The target was acyl carrier protein.

Target sequence: MLETDNALGGERERRVKEIVCEILEIDPAEVTEESLFKEDHDADSLRAIEILAALERNFGIVIDQAELSRMVNLAGVHEVVAEASAR

Starting nanobody, numbered sequentially along its chain: DVQLVESGGGVVQPGGSLRLSCVASGYPFSKLSFGWYRQAPGKEREKVAHITTRGVGLYADSAKGRFTISRDESKNTVYLQMNSLRPEDTAAYYCRALNYQEGGAYWGQGTLVTVSS

The two are predicted to dock like this:
């Protein structure tokens, strides 16, 4: 996978959305950057650890478990991944 | 509710520079991330830059190498430094804030940038 450390959009953001929506069983067409996984999509919050592990595998990064509290919508997940990738 | 006030737009010649400011209030600044968007007449709104809550800046290809997004926690302000401006950078520029805890997005009113000789 090509690295796009400081780029907006593109492959990383598409792949993140795919991973999250697959694990949470959310229709990608119905999710926005701001919509809350639990409140707006009835997603199981216990799946957040599964998402974290999948992101680590797919992008070769390390994500501190403290970041789980930020992974409440796509925008939060994108930020966690971007920050972990920049280290 | 998050309130955003943009400033710093104006008319500049090609090759010039401008610094846009976005002052945020109504929520702890450190818990917000920010983006700058622009919309030229007759075009779709596009994201130009984004800065995470921890200060990591991300850029669209059209901005890379020319624009720098930054945040100043002491002034609750996000900046977009725009260098080497071109006529195609002419647009209304909007600040956007994202709030993790409430899941909301907030927009400023916009500031106009015109690049012409």
């Amino acid at each position: 996978m090509l690295e796009t450390d400081n780029a907006l959009g593109g492959e990383r953001e598409r792949r993140v959305k795919e991973i999250v929506c697959e694990i949470l069983e959310i229709d990608p067409a119905e999710v926005t950057e701001e919509s809350l996984f639990k409140e707006d999509h009835d997603a199981d919050s216990l799946r957040a650890i599964e998402i974290l592990a999948a992101l680590e595998r797919n992008f070769g990064i390390v994500i501190d478990q403290a970041e789980l509290s930020r992974m409440v919508n796509l925008a939060g997940v994108h930020e966690v991944v971007a920050e972990a990738s920049a280290r | 509710d998050v309130q955003l006030v943009e400033s710093g737009g104006g008319v500049v010649q090609p090759g010039g520079s401008l610094r846009l400011s976005c002052v945020a209030s109504g929520y702890p600044f450190s818990k917000l991330s920010f983006g700058w968007y622009r919309q030229a007449p007759g075009k779709e709104r596009e994201k130009v830059a984004h800065i995470t809550t921890r200060g990591v800046g991300l850029y669209a290809d059209s901005a890379k190498g020319r624009f720098t997004i930054s945040r100043d926690e002491s002034k609750n302000t996000v900046y977009l430094q725009m260098n080497s401006l071109r006529p195609e950078d002419t647009a209304a520029y909007y600040c956007r804030a994202l709030n993790y805890q409430e899941g909301g997005a907030y927009w400023g009113q916009g500031t106009l940038v015109t690049v012409s000789s």

All structures and binding outcomes here were predicted by computation, not measured.

The first variant was I51S+E102R. In the binder, Ile51 of CDR2 had grazed target Glu79, and Glu102 of CDR3 had grazed target Leu36. Modelled in complex with the target, the variant was seemingly no different as a binder. Ser51 remained marginal and Arg102 found no lasting partner, suggesting that both positions were peripheral. The starting design remained the incumbent, the best so far and the basis for the next variant.

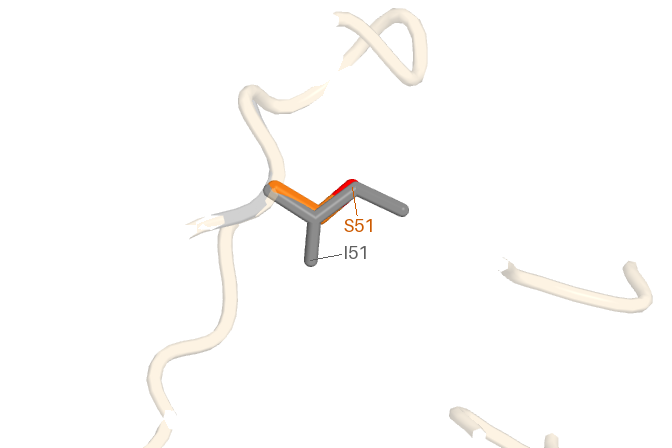
I51S, with the old side chain gray and the new one orange; target residues, blue in these close-ups, are too distant to appear. Only one of the repeated predictions is pictured each time, with dashes for its possible hydrogen bonds; the description keeps to bonds found in a majority of the models.

In S33L+R54S, the binder gave up Ser33 of CDR1, hydrogen-bonded to target Glu79, and Arg54 of CDR2, salt-bridged to target Glu67 and Glu83. The pair was worth a look because it was predicted to impair binding severely. No reliable complex emerged, and the swaps were dropped. Removing polar partners from these carboxylates was a plausible cause.

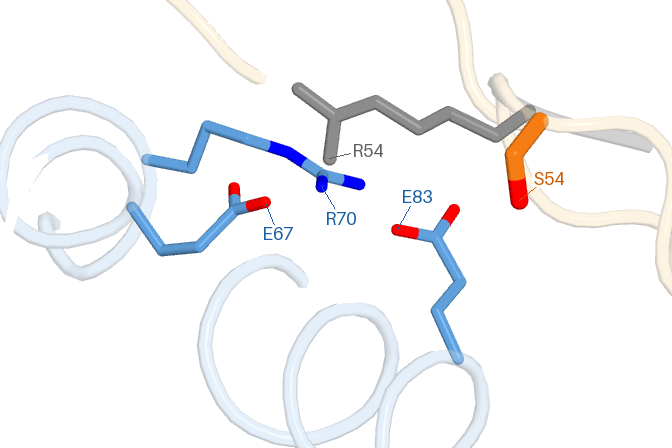
R54S laid onto the earlier pose, near target Glu67, Arg70 and Glu83.

T52Y+G103F replaced binder Thr52, which lay against target Glu79 and hydrogen-bonded to Glu83, and Gly103, which skimmed target Glu34, Leu36 and Asn73. The predicted effect was strongly unfavorable, and the incumbent stayed. The binder could not be placed with confidence; either ring may have been too large for its site.

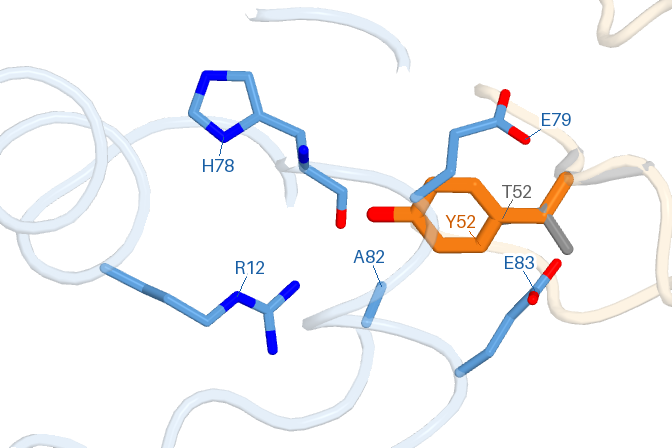
T52Y laid onto the earlier pose, near target Glu79, Ala82 and Glu83.

R54K+Y100T altered the binder's salt-bridging Arg54 and its Tyr100, which rested on target Arg70 and Gly76 and hydrogen-bonded to the former. Relative to the incumbent, the modelled interaction was stronger, and both swaps were carried forward. Lys54 kept the bridge to target Glu67 and the backbone bond to Glu83 but lost the Glu83 bridge, while Thr100 only brushed the surface. These sparser contacts did not explain the gain.

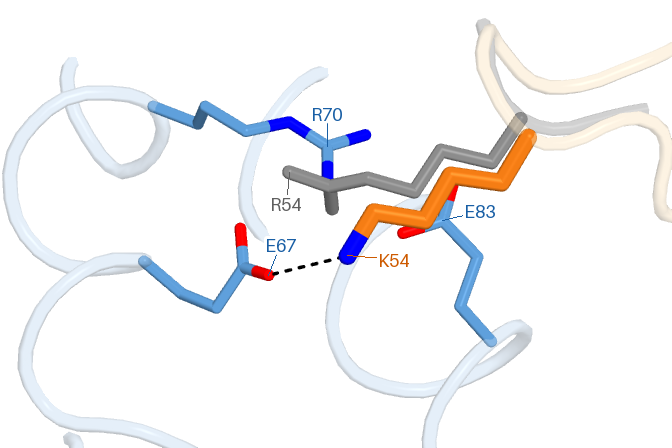
R54K beside target Glu67, Arg70 and Glu83.

K54R+Q101L exchanged binder Lys54, paired with target Glu67, and Gln101, at the fringe of target Ser69 and Arg70. The thing to know about this pair was that it left predicted binding about the same, so it was not kept. Arg54 regained the bridge to target Glu83 but approached the like charge of Arg87, perhaps cancelling the benefit. Leu101 stayed at the fringe.

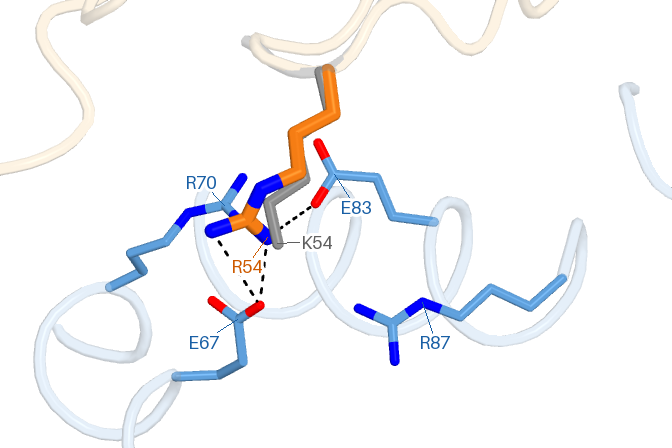
K54R among target Glu67, Arg70, Glu83 and Arg87.

T52S+A105I changed binder Thr52, seated on target Glu79 and Glu83, and Ala105, just within reach of target Glu34. In the model, this variant was seemingly a far weaker binder, with no dependable pose, and was discarded. Serine retains a hydroxyl, so the loss of threonine's methyl or the added bulk at 105 may have mattered.

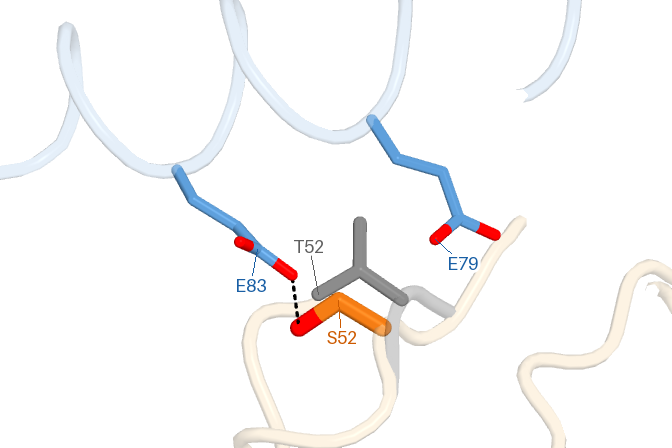
T52S beside target Glu79 and Glu83.

K54Y+L98I replaced binder Lys54, with its bridge to target Glu67, and Leu98, loosely touching target Glu34, Ala75 and Glu79. It merited attention because it was predicted to impair binding; the incumbent held. Tyr54 lay against target Glu67, Arg70 and Glu83, and Ile98 against Ala75. The tyrosine offered Glu67 only a neutral hydrogen bond, possibly a poor substitute for an ion pair.

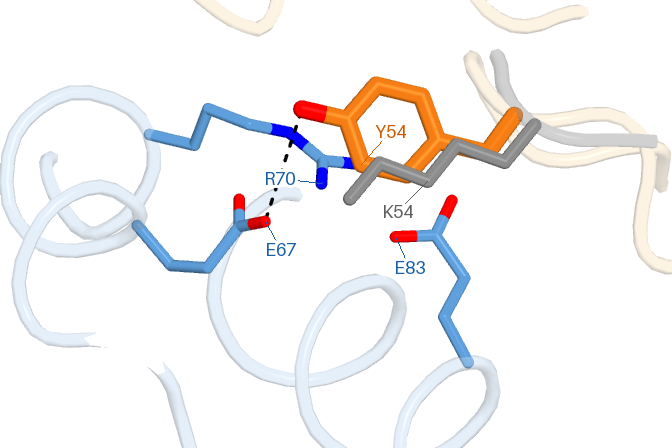
K54Y with target Glu67, Arg70 and Glu83.

In T53I+G104K, binder Thr53 had hydrogen-bonded to target Arg70, while Gly104 had no regular partner. The computed effect was favorable, and the variant became the incumbent. Ile53 bonded through its backbone to target Glu79, and binder Gln101 gained a bond to the backbone of target Ser69. Lys104 made no stable contact, though its charge might have suited this acidic protein at a distance. Neither swap could be credited alone.

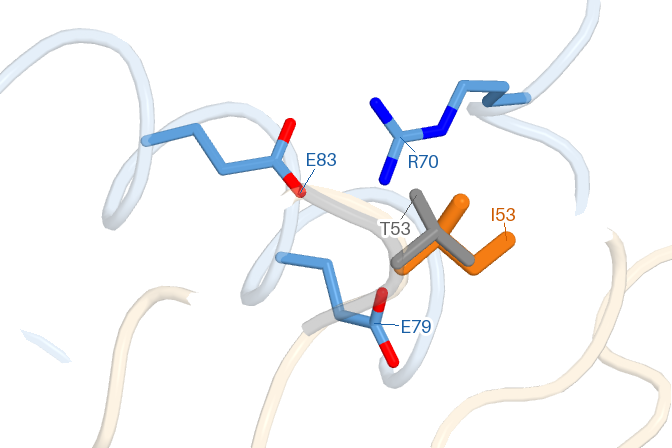
T53I near target Arg70, Glu79 and Glu83.

T100I+G103K changed binder Thr100, whose backbone bonded to target Asn73, and Gly103, which skirted target Glu34, Leu36 and Asn73. Against the incumbent, the predicted interaction was much weaker, and neither swap survived. Ile100 met target Gly76 and Glu79, and Lys103 formed a salt bridge with Asp40. However, binder Tyr59 lost its backbone bonds to target Asn6 and Leu8, suggesting that the new contacts came at the expense of fit elsewhere.

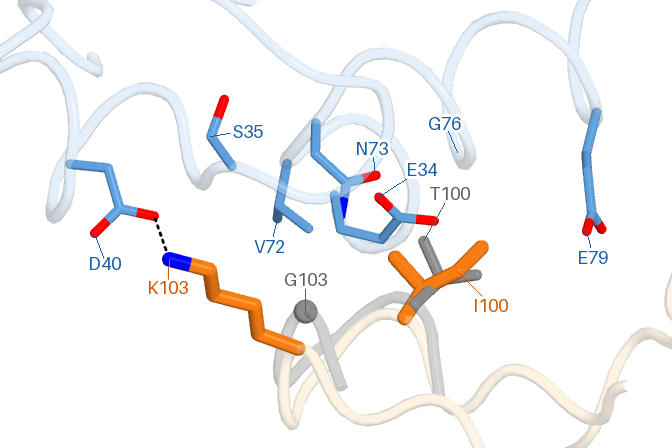
T100I+G103K with target Glu34, Asp40, Asn73, Gly76 and Glu79.

G57L+L58E involved binder Gly57, glancing off target Asn6, and Leu58, nestled against target Asn6, Leu8 and Ala82. The main point was that predicted binding hardly moved, leaving the incumbent in place. Leu57 found no partner, while Glu58 still touched target Leu8 and bridged to Arg12. Binder Lys47 and Lys54 gained salt bridges, but binder Arg96 lost its own and Tyr59 lost a backbone bond. Gains and losses apparently balanced.

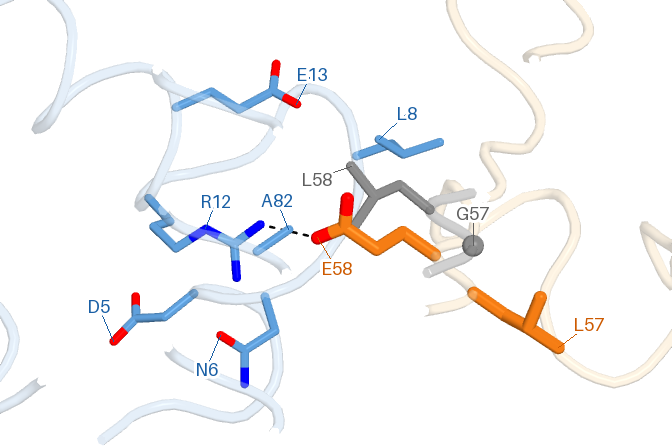
G57L+L58E near target Asn6, Leu8, Arg12 and Ala82.

T100Y+Q101P replaced binder Thr100, bonded through its backbone to target Asn73, and Gln101, bonded to the backbone of target Ser69. Modelled with the target, it was seemingly a stronger binder, and it became the incumbent. Tyr100 spread over target Arg70, Val72 and Gly76 and hydrogen-bonded to Asn73 and the Gly76 backbone. Pro101 rested on target Ser69, and the backbone of binder Gly103 now bonded to Asn73. Since tyrosine had earlier been removed without apparent cost, its value may have depended on its neighbors, perhaps on proline stiffening the loop.

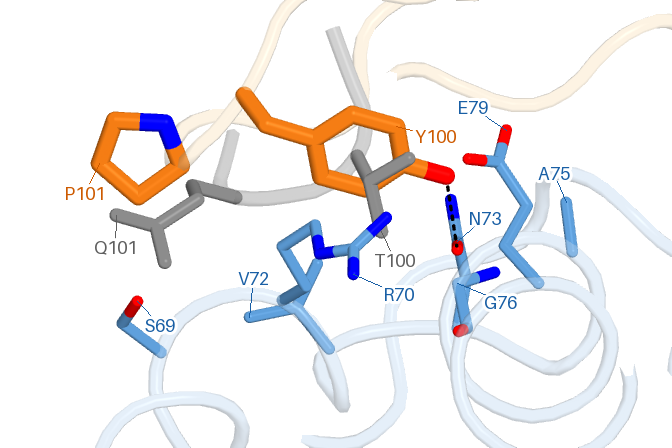
T100Y+Q101P, with the old binder laid onto the new pose, by target Ser69, Arg70, Val72, Asn73 and Gly76.

S33R+Y100Q removed binder Ser33 from target Glu79 and Tyr100 from its patch around target Asn73 and Gly76. It was notable for a large predicted loss of binding and was set aside. Arg33 bridged to target Glu79, but Gln100 held nothing steadily, and binder Ile53, Pro101 and Gly103 lost contacts. The new ion pair apparently could not offset the loosened loops.

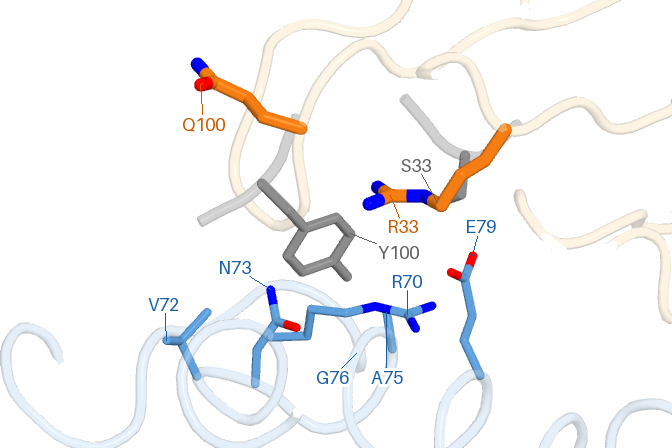
S33R+Y100Q near target Arg70, Asn73, Gly76 and Glu79.

S33T+Y100K revisited the binder's serine at target Glu79 and its tyrosine over target Arg70, Val72 and Gly76. The predicted effect was very unfavorable, so the incumbent stood. Thr33 kept the hydrogen bond, but Lys100 settled nowhere, the pose shifted, and binder Ile53, Pro101 and Gly103 again lost contacts. A flexible cation probably fitted poorly beside target Arg70.

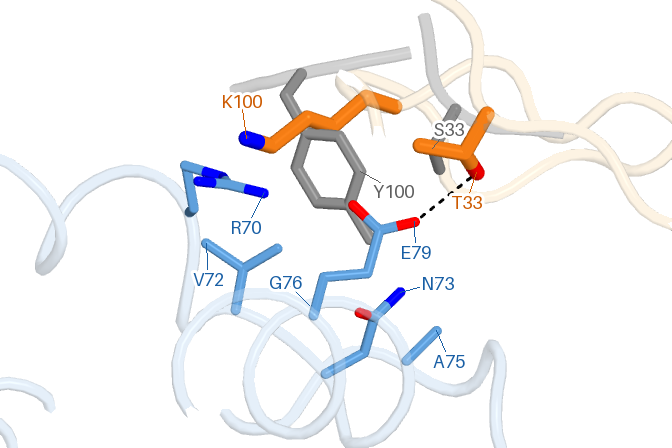
S33T+Y100K near target Arg70, Asn73, Gly76 and Glu79.

I53T+P101Q reverted binder Ile53, backbone-bonded to target Glu79, and Pro101, resting on target Ser69. Compared with the incumbent, the modelled interaction was weaker, and the reversions were dropped. Thr53 and Gln101 recovered hydrogen bonds to target Arg70 and Ser69, but binder Ser33 lost its bond to Glu79. Isoleucine, proline or both may have helped more by shaping the loops than by direct contact.

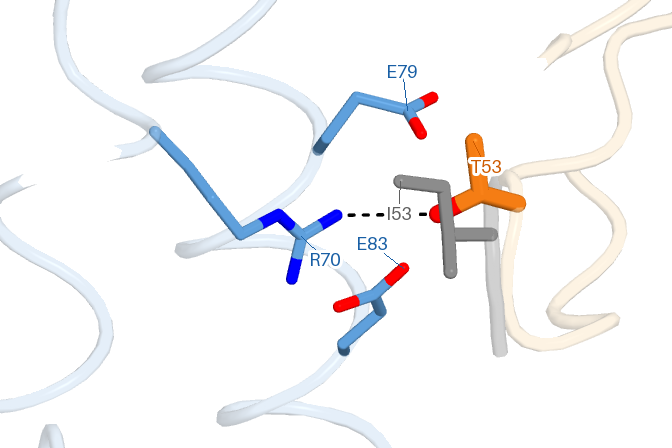
I53T beside target Arg70, Glu79 and Glu83.

R96P+Y100T replaced binder Arg96, salt-bridged to target Glu34, and the broadly engaged Tyr100. The essential finding was a sharply weakened interaction in the model, and the incumbent remained. Pro96 had no lasting contact, Thr100 offered only a backbone bond to target Asn73, and binder His50, Lys54 and Leu58 lost contacts. Threonine had served at 100 before, so the lost charge or a proline distorting the base of CDR3 probably contributed.

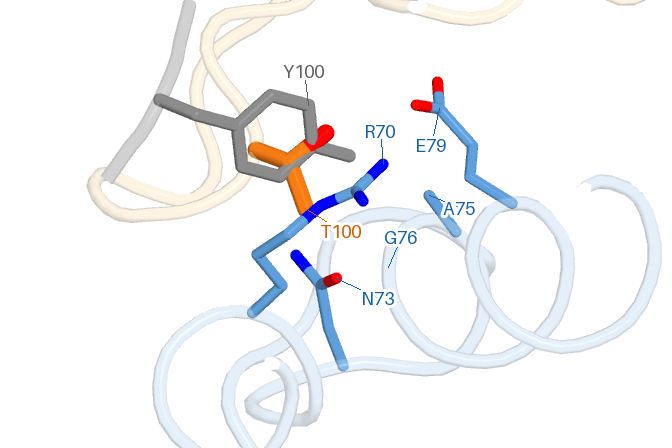
Y100T, with the old binder laid onto the new pose, near target Arg70, Asn73 and Gly76.

I53L+V56I changed binder Ile53, backbone-bonded to target Glu79, and Val56, lying on target Ala82 and Glu83. In the modelled complex it seemed neither a better nor a worse binder, and it was not adopted. Leu53 touched target Arg70 and bonded through its backbone to Glu79 and Glu83, while Ile56 covered Glu83 and Ala86. Both sites appeared to accept similar aliphatic side chains.

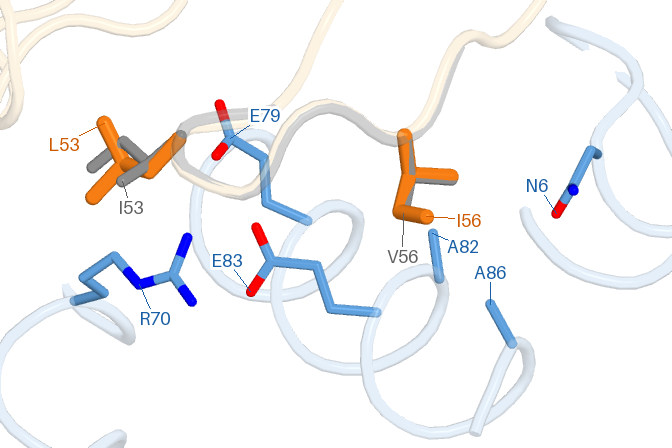
I53L+V56I with target Arg70, Glu79, Ala82, Glu83 and Ala86.

L58S+G103V replaced binder Leu58, against target Asn6, Leu8 and Ala82, and Gly103, backbone-bonded to target Asn73. It deserved a look because predicted binding fell steeply, and the incumbent stayed. No trustworthy pose resulted. Serine may have been too short to cover target Leu8, or valine may have crowded the CDR3 turn.

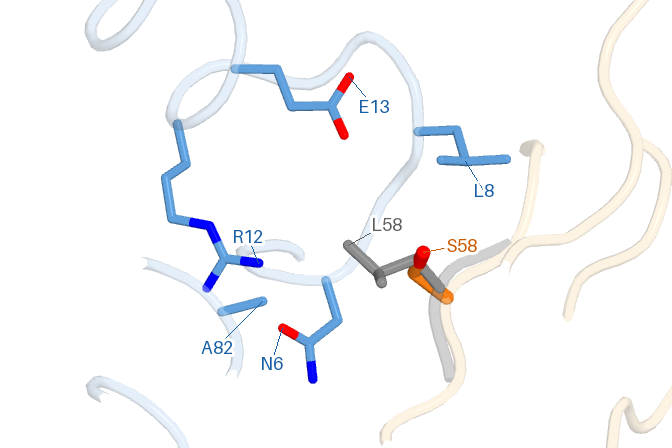
L58S laid onto the earlier pose, near target Asn6, Leu8 and Ala82.

S33T+Y100A again changed binder Ser33, at target Glu79, and Tyr100, on the target patch around Gly76. The computed effect was unfavorable, and the variant was passed over. Thr33 retained its bond, Ala100 had just a backbone bond to target Asn73, and binder Pro101 left Ser69. The loss was smaller than with S33T+Y100K, implying that lysine at 100 cost more than simply deleting the ring.

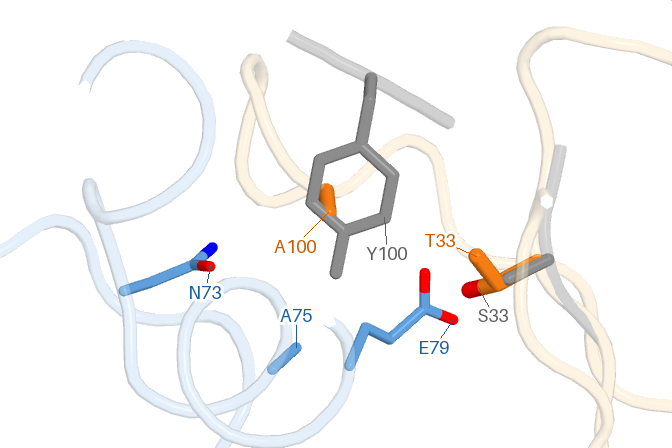
S33T+Y100A, with the old binder laid onto the new pose, near target Asn73, Ala75 and Glu79.

L98R+A105I replaced binder Leu98, lightly touching target Glu34 and Ala75, and Ala105, set against Glu34. Relative to the incumbent, the predicted interaction was far weaker, and both swaps were dropped. Arg98 bridged to target Glu34 and Ile105 still touched it, but binder Ser33, Tyr100 and Gly103 lost hydrogen bonds. Added bulk may have displaced CDR3.

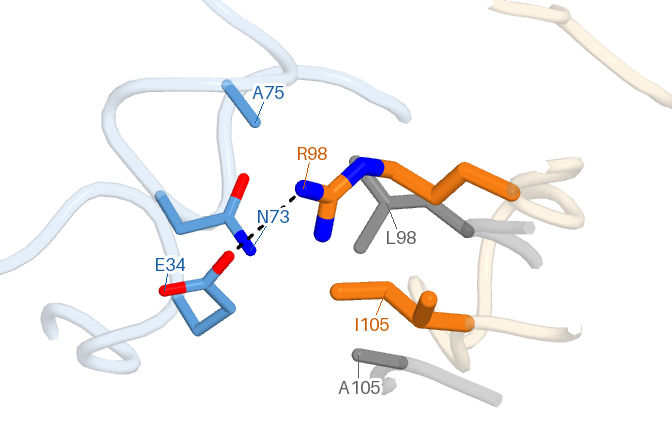
L98R+A105I by target Glu34, Asn73 and Ala75.

The best design overall was the one produced by T100Y+Q101P. It differed from the start by T53I+R54K+Q101P+G104K and was predicted to bind far better, with a confidently modelled interface.

Final sequence: DVQLVESGGGVVQPGGSLRLSCVASGYPFSKLSFGWYRQAPGKEREKVAHITIKGVGLYADSAKGRFTISRDESKNTVYLQMNSLRPEDTAAYYCRALNYPEGKAYWGQGTLVTVSS

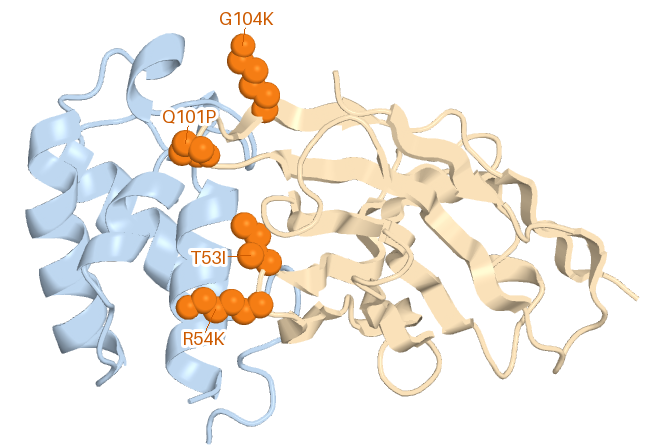
The final complex, with the target pale blue, the binder pale orange and the side chains changed from the start as orange spheres.

The predictions favored a binder that met the target's acidic helical face with compact polar groups: binder Ser33 and His50 at target Glu79, and binder Thr52 at Glu83. They favored lysine or arginine at binder position 54 for target Glu67, binder Arg96 for target Glu34, and aliphatic residues at binder positions 53 and 56. Binder Leu58 covered target Leu8, though glutamate was tolerated in one pairing, and the Tyr59 backbone held target Asn6 and Leu8. In CDR3, the preferred arrangement was Tyr100 with Pro101 over the target stretch from Ser69 to Gly76, with small residues at 103 and 105.

Because swaps came in pairs, the warnings are tentative. The predictions argued against enlarging binder Gly103 or Ala105, replacing Thr52, removing the positive charge at 54 or 96, and putting lysine or glutamine at 100. They also gave little reward for new salt bridges that came with the loss of existing hydrogen bonds.